Student: The target is the YCII-related domain-containing protein from Corynebacterium: METYSVDYDWAWGTKRPGDPVTLRAHFTFSDAATARRAVASFFDALPERGGVHGSGGWSAHEVTGSATPTTRVIDFMAGGEDVADAIAYATEDAAAHFSRFDATVRWEQLPH

The starting antibody Fv, with VH and VL each numbered sequentially, is: VH: QVQLVQSGAEVKKPGSSVKVSCKASGGNFRNSIGHWVRQAPGQGLEWMGIIFIIYDAAYYNQRFKGRVTITADESTSTAYMELSSLRSEDTAVYYCARRPSLRYDPTYRYVWGQGTLVTVSS VL: DIVMTQTPLSLSVTPGQPASISCRSSQSLYSIFVPRALHWYLQKPGQSPQLLIYEISNRDSGVPDRFSGSGSGTDFTLKISRVEAEDVGVYYCMQFKHLPNTFGQGTKLEIK

Predicted structure:
């Protein structure tokens, strides 16, 4: 699985540098059972405080309503001066995890 | 304990460039974030830019409009700031500062170098 | 850019008396990823700035407990309960919520 190459112009945004950004990942799996297992194990391994899953300056949550049985959508969020670093680490961790399930990914930079 | 030692004072002519070095001892250089700040004589502090050393990626204060370049050399644990097209207004003490990336230390505690005086005179 | 405004710009204090320095930001320094985005620095004569208070209220290693920081939102305060001769210098607040990081103008502390 290819990792996301950080877009610093997007991450730093000219309007409010350091405001939170959201990187949306569309993961596609071979079947629904694999998709459920992969996503559940990703969040189970992630630190959680107050219902927010995250690590290293970033957080993640699953987006409902856009998913299909074999496509799961996860938003990765980060902010502050570490925003680019945190996005890079989030995508590295996600790619490492989901490649074990033979997933493919499409990355979508959400507008500020 | 991390210590930052900067290169010595320099005297430069207008229109030239200066490259200030900042050598780190201790800590994990690769997994750290570097900042550069300057202080003109009798003035306050002005932020110049940041480098994410592991990605060799830098973000600059737009006030410098491409005159500043920040780089790092992992093999020598040394960061560099180069300011080009020097003007008399660039006379200042230039400081490097560094902290661990947030993944490895969740605090925003910066360590500063001793400063490097750059004097731009004709 | 976030503008940081310090008051007073100069302060003359009798040894043993308290001192208080205000720092106000042009916008809130809170975000969910960087909730405490303000530091205080002391620059003693002829020296580089040294960290005094990190993330609003935490004393850096070796900083005496007569120094305290407080505040939230846009208003922040550094207090010295009993000023000593070694406290002479210029005090700066710095925000690190957004890039560029920005500093207050500085408050010069002198002993009467």
């Amino acid at each position: 699985m290819e990792t996301y190459s950080v877009d610093y112009d997007w991450a730093w945004g000219t309007k409010r540098p350091g405001d939170p950004v959201t990187l949306r990942a569309h993961f596609t799996f071979s079947d629904a059972a694999t998709a459920r297992r992969a996503v559940a194990s990703f969040f189970d391994a992630l630190p959680e405080r107050g219902g927010v899953h995250g690590s290293g300056g970033w957080s993640a949550h699953e987006v409902t309503g856009s998913a299909t049985p074999t496509t799961r959508v996860i938003d990765f969020m980060a902010g502050g001066e570490d925003v680019a670093d945190a996005i890079a680490y989030a995508t590295e961790d996600a790619a490492a995890h989901f490649s074990r399930f033979d997933a493919t990914v499409r990355w979508e930079q959400l507008p500020h | 304990q991390v210590q930052l030692v900067q290169s010595g004072a320099e005297v430069k002519k207008p229109g030239s460039s200066v490259k200030v070095s900042c050598k780190a001892s201790g800590g994990n250089f690769r997994n750290s974030i570097g900042h550069w700040v300057r202080q003109a004589p009798g003035q306050g502090l002005e932020w110049m830019g940041i480098i994410f050393i592991i990605y060799d990626a830098a973000y600059y204060n737009q006030r410098f409009k491409g005159r500043v370049t920040i780089t790092a050399d992992e093999s020598t644990s040394t960061a560099y700031m180069e300011l080009s097209s020097l003007r008399s207004e660039d006379t200042a003490v230039y400081y490097c500062a560094r902290r661990p990336s947030l993944r490895y230390d969740p605090t925003y505690r910066y360590v500063w170098g001793q400063g490097t005086l750059v004097t731009v005179s004709s | 850019d976030i503008v940081m405004t310090q008051t007073p710009l100069s302060l003359s204090v009798t040894p043993g008396q308290p001192a208080s320095i205000s720092c106000r930001s042009s916008q809130s320094l809170y975000s969910i990823f960087v909730p405490r985005a303000l530091h205080w620095y002391l620059q003693k004569p002829g020296q580089s700035p040294q960290l005094l208070i990190y993330e609003i209220s935490n004393r850096d290693s070796g900083v005496p407990d007569r120094f305290s920081g407080s505040g939230s939102g846009t208003d922040f305060t550094l207090k010295i309960s009993r000023v000593e001769a070694e406290d002479v210098g210029v005090y700066y607040c710095m925000q690190f919520k957004h890039l560029p990081n920005t500093f207050g103008q500085g408050t010069k502390l002198e002993i009467k």

Tutor: All structures and binding effects here come from computation rather than measurement.

Student: Should I worry that A to R at position 57 of VH might wreck binding?

Tutor: No, predicted binding is about the same. Like alanine, arginine rests against target Y8, and it adds a salt bridge to D9. That charge pair brings no evident benefit, so the starting design remains the incumbent.

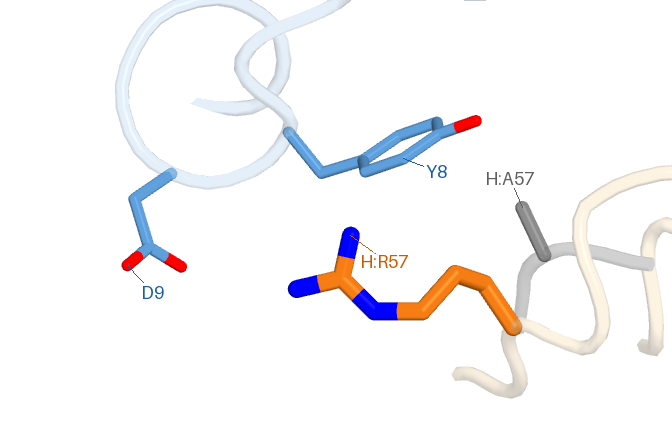
VH A to R at position 57 beside target Y8 and D9, with the old side chain gray, the new one orange and target residues blue. The close-ups each come from a single predicted structure, whose polar contacts are dashed; the text goes by what most predictions agree on, which may be fewer bonds.

Student: Does A to S at position 57 of VH, with H to G at position 98 of VL, undermine the incumbent?

Tutor: No, predicted binding improves, and this variant becomes the incumbent. VH S57 still touches target Y8. VL G98 gives up histidine's packing on target G18 and hydrogen bond to D19, only grazing P17 and G18. However, VL I2 now meets target P17, and VL N101 hydrogen-bonds to target E81. Removing bulk may let VL settle closer, though neither mutation is tested alone.

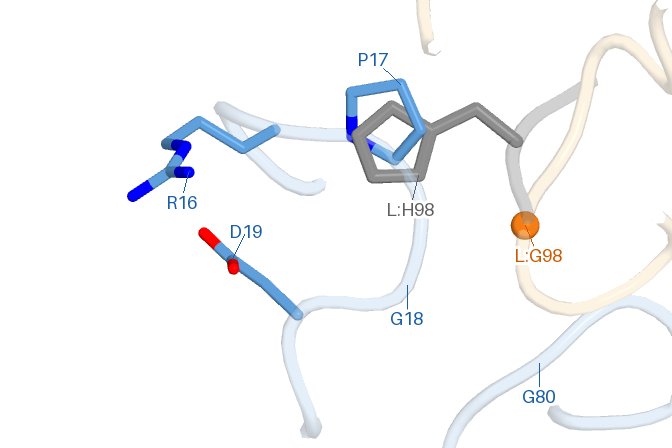
VL H to G at position 98, with target R16, P17, G18 and D19.

Student: Would G to D at position 98 of VL be preferred over the incumbent?

Tutor: No, the incumbent is predicted to bind better. Aspartate finds no steady partner, and the new VL I2 and N101 contacts disappear, although VH Y59 reaches target P17. Added bulk or negative charge may suit this spot poorly.

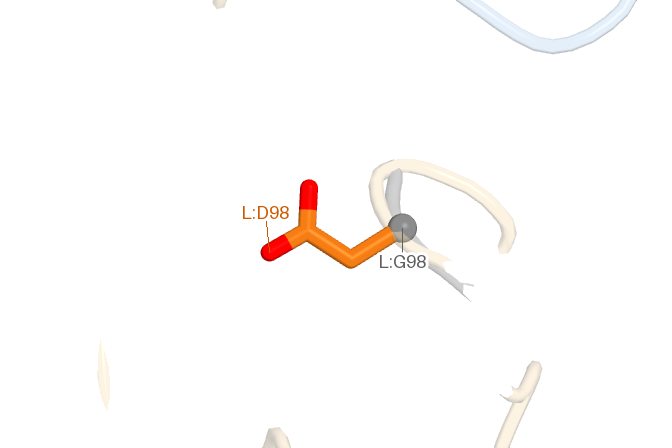
VL G to D at position 98, with the old binder overlaid on the new pose and no target residue close enough to draw.

Student: Give me a call on R to W at position 103 of VH: keep, cut or indifferent?

Tutor: Cut; computed binding worsens. Arginine lies against target Y89 and forms salt bridges with E92 and D93 on the same helix. Tryptophan preserves the packing but has no charge to offer those acids. VH S101 also loses its hydrogen bond to target Y89.

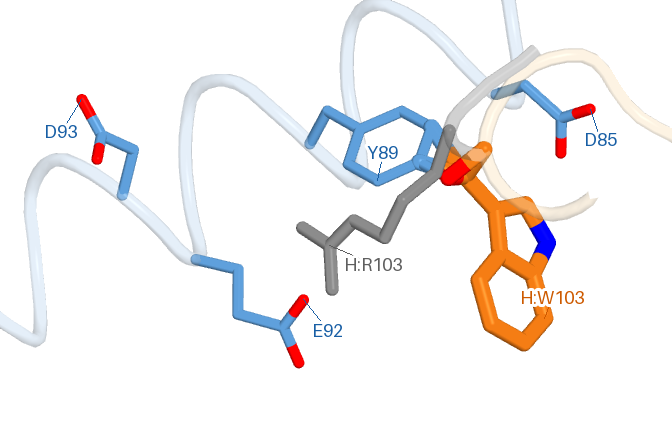
VH R to W at position 103, with target Y89, E92 and D93.

Student: Should I be concerned about R to Y at position 103 plus Y to L at position 110, both in VH?

Tutor: Yes, binding is predicted to be far worse. The variant cannot be placed reliably, so its contacts are unknown. Giving up R103's salt bridges together with Y110's hydrogen bond to target E81 is a plausible cause.

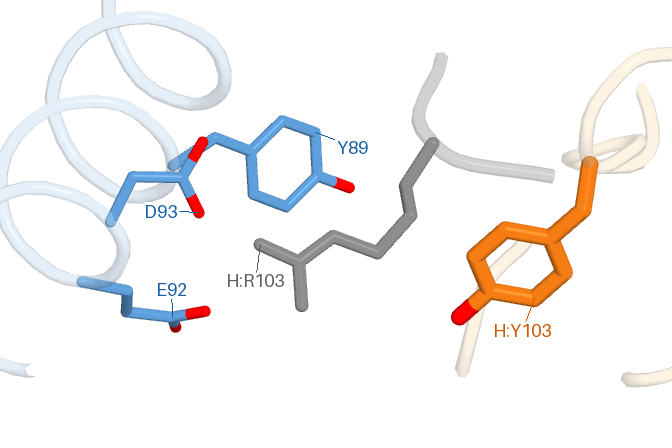
VH R to Y at position 103, overlaid on the earlier pose beside target Y89, E92 and D93.

Student: In VL, do G to H at position 98 and L to I at position 99 undercut the incumbent?

Tutor: Yes, modelled binding weakens. I99 keeps leucine's contact with target E81 and adds W12 and P17, while H98 only brushes target D19. The VL I2 and N101 contacts vanish, as they do with aspartate, suggesting that position 98 is best left without a side chain.

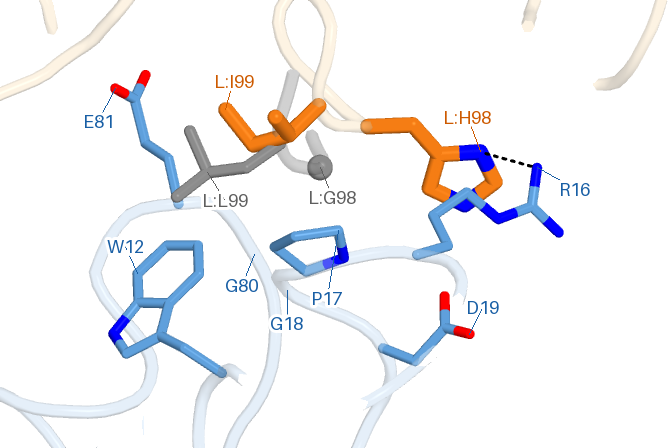
VL G to H at position 98 and L to I at position 99, with target W12, P17, D19 and E81.

Student: Would you choose I to L at position 50 with Y to F at position 59, both in VH, over the incumbent?

Tutor: No, the incumbent is expected to bind far better. Position 50 barely reaches target E81 either way, but the ring at 59 moves from target W12 to R16. The pose shifts, and VH loses contacts with target Y8, D85 and Y89. Even conservative mutations can disturb an interface, though the blame here cannot be divided.

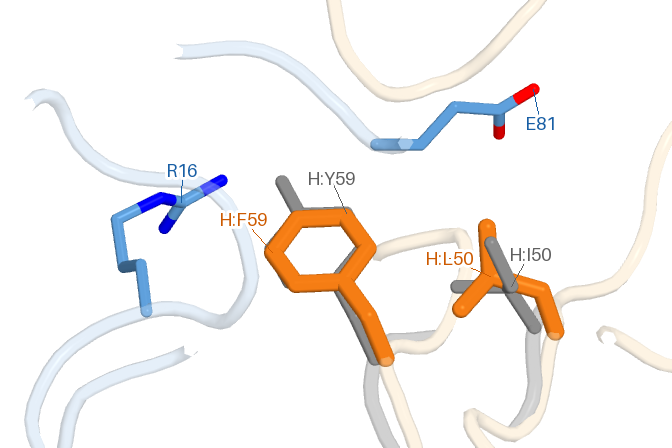
VH I to L at position 50 and Y to F at position 59 near target R16 and E81, with the old binder overlaid on the new pose.

Student: Keep, cut or indifferent: S to L at position 57 with R to L at position 103, both in VH?

Tutor: Cut; predicted binding drops. Position 57 trades target Y8 for W12. L103 still touches target Y89 but cannot pair with E92 or D93. That echoes the tryptophan variant, making the lost charge a likely contributor.

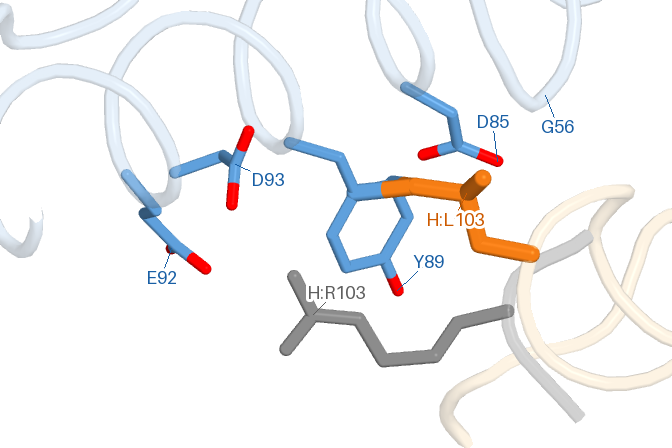
VH R to L at position 103, with target Y89, E92 and D93.

Student: Should I worry about F to W at position 52, A to V at position 58 and Y to L at position 59, all in VH?

Tutor: Yes, binding is predicted to worsen. W52 keeps target W12 but exchanges D82 and D85 for packing on E81 and a hydrogen bond to its backbone. V58 loses alanine's faint touch on target W12, and L59 leaves W12 for P17. Thinner coverage of that tryptophan may matter, but no mutation is isolated.

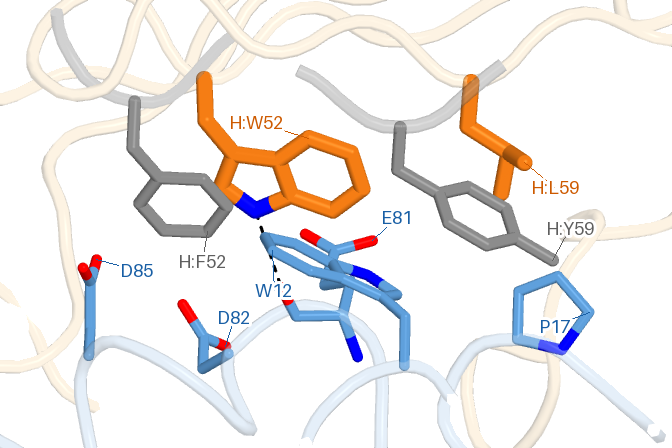
VH F to W at position 52 and Y to L at position 59, with target W12, P17, E81 and D85.

Student: Does R to F at position 103 of VH undermine the incumbent?

Tutor: Yes, computed binding falls. Phenylalanine stays against target Y89, but the salt bridges to E92 and D93 go. Packing alone again seems insufficient beside these acids.

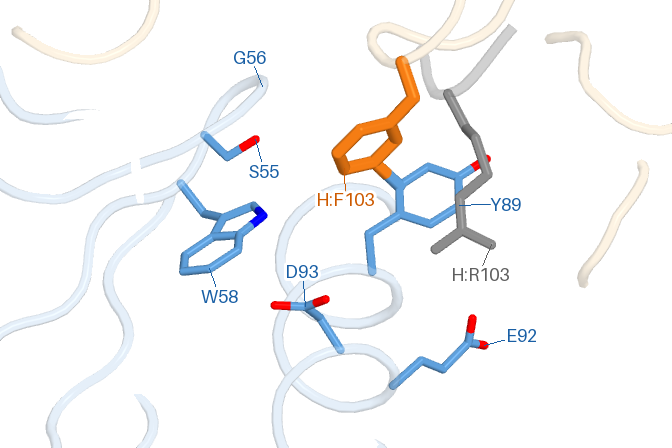
VH R to F at position 103, with target W58, Y89, E92 and D93.

Student: Would H to D at position 35, F to K at position 52 and R to V at position 103, all in VH, make a preferable variant?

Tutor: No, predicted binding is far worse. D35 loses histidine's light contact with target E81, and K52 swaps ring packing for a salt bridge to target D85. V103 touches target D85, A86 and Y89 without arginine's charge pairs. VH Y110 also loses its hydrogen bond to target E81. An aspartate near that glutamate may add repulsion.

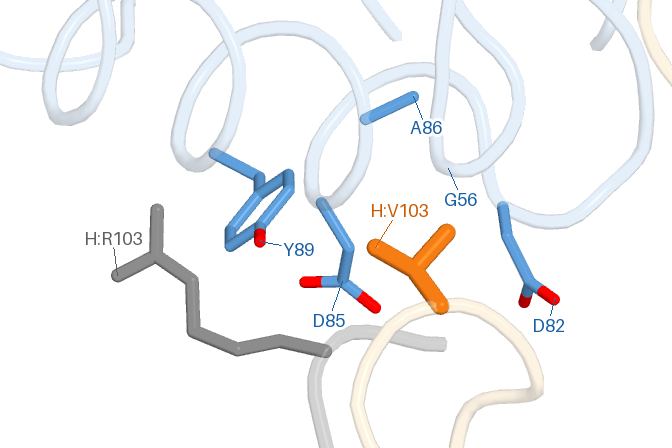
VH R to V at position 103 near target D85, A86 and Y89, with the old binder overlaid on the new pose.

Student: What is your call on Y to L at position 59 of VH, with F to Y at position 33 and N to K at position 101 of VL?

Tutor: Cut; modelled binding worsens sharply, and no trustworthy pose emerges to explain why. In the incumbent, VH Y59 covers target W12, VL N101 hydrogen-bonds to target E81, and VL F33 nestles among target P20, W58 and M77 through G79. Disturbing any of these could contribute.

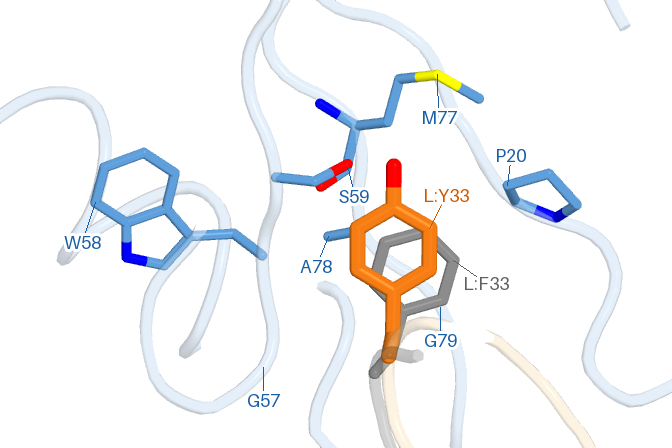
VL F to Y at position 33, overlaid on the earlier pose beside target P20, W58 and M77.

Student: Might I to R at position 54 and S to L at position 57 of VH, with L to P at position 99 of VL, wreck binding?

Tutor: No, they are predicted to enhance it, giving a new incumbent. Where isoleucine has no steady contact, VH R54 lies against target Y89 and takes over the E92 salt bridge from VH R103. VH L57 adds target V6 to Y8, and VL P99 adds target W12 to E81. VH N31 and Y55 gain hydrogen bonds to target Y89, while VH S101 loses one. Charge pairing and broader packing probably help, but credit belongs to the set, especially as L57 also appears in a losing variant.

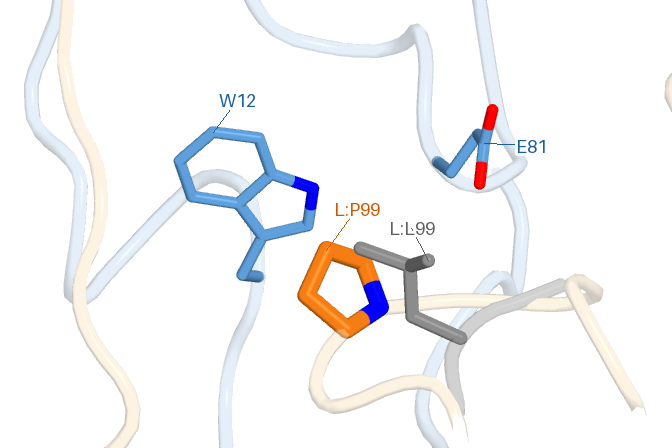
VL L to P at position 99, with target W12 and E81.

Student: Does F to A at position 52 of VH undermine what the incumbent does well?

Tutor: No, it builds on it in the predictions and is kept. Phenylalanine touches target W12, D82, A84 and D85, whereas alanine retains only D85. Yet VH I33 now meets target D85, and VH H35 and Y108 hydrogen-bond to target E81 and D82, respectively. Removing the ring may let these neighbours approach, outweighing VH Y55's lost bond to target Y89 and VH Y59's lost contact with target Y8.

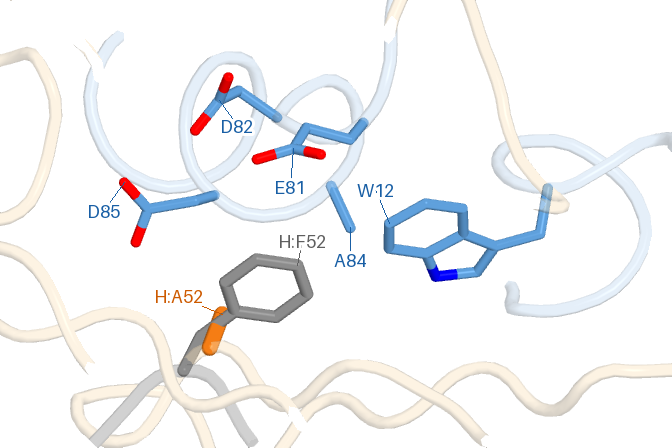
VH F to A at position 52, with target W12, E81, D82, A84 and D85.

Student: Which design is best overall?

Tutor: This one, predicted to bind far better than the start, with a confidently modelled interface. It carries VH A52, R54 and L57, plus VL G98 and P99: VH: QVQLVQSGAEVKKPGSSVKVSCKASGGNFRNSIGHWVRQAPGQGLEWMGIIAIRYDLAYYNQRFKGRVTITADESTSTAYMELSSLRSEDTAVYYCARRPSLRYDPTYRYVWGQGTLVTVSS VL: DIVMTQTPLSLSVTPGQPASISCRSSQSLYSIFVPRALHWYLQKPGQSPQLLIYEISNRDSGVPDRFSGSGSGTDFTLKISRVEAEDVGVYYCMQFKGPPNTFGQGTKLEIK

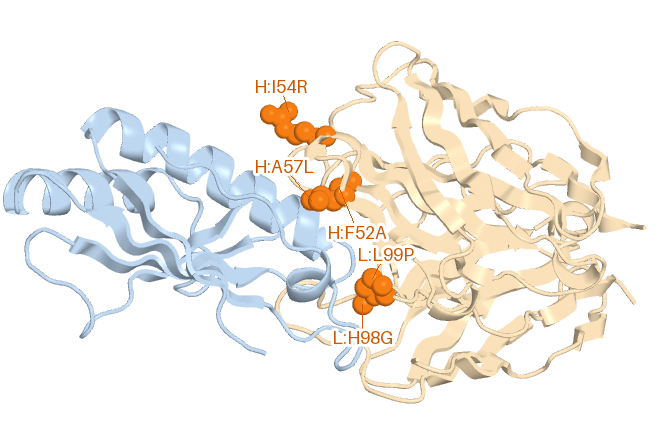
The whole final complex, with the target pale blue, the binder pale orange and side chains that differ from the start as orange spheres.

Student: What does this target want from a binder?

Tutor: The predictions favor positive charges and hydrogen-bond donors facing its acids. VH R54 and R103 pair with target E92 and D93, while VH H35, R99, Y108 and Y110 and VL N101 surround target E81 and D82. They also favor hydrophobic packing: VH L57 on target V6 and Y8, VH Y59 and VL P99 on target W12, and VL F33 beside target W58 and M77. Many of these roles rest on contacts or combined mutations.

Small residues are favored at VH 52 and VL 98, apparently making room for neighbours. The predictions argue against uncharged replacements for VH R103, bulk at VL 98 and, more tentatively, replacing VH Y59 or putting an acid near target E81.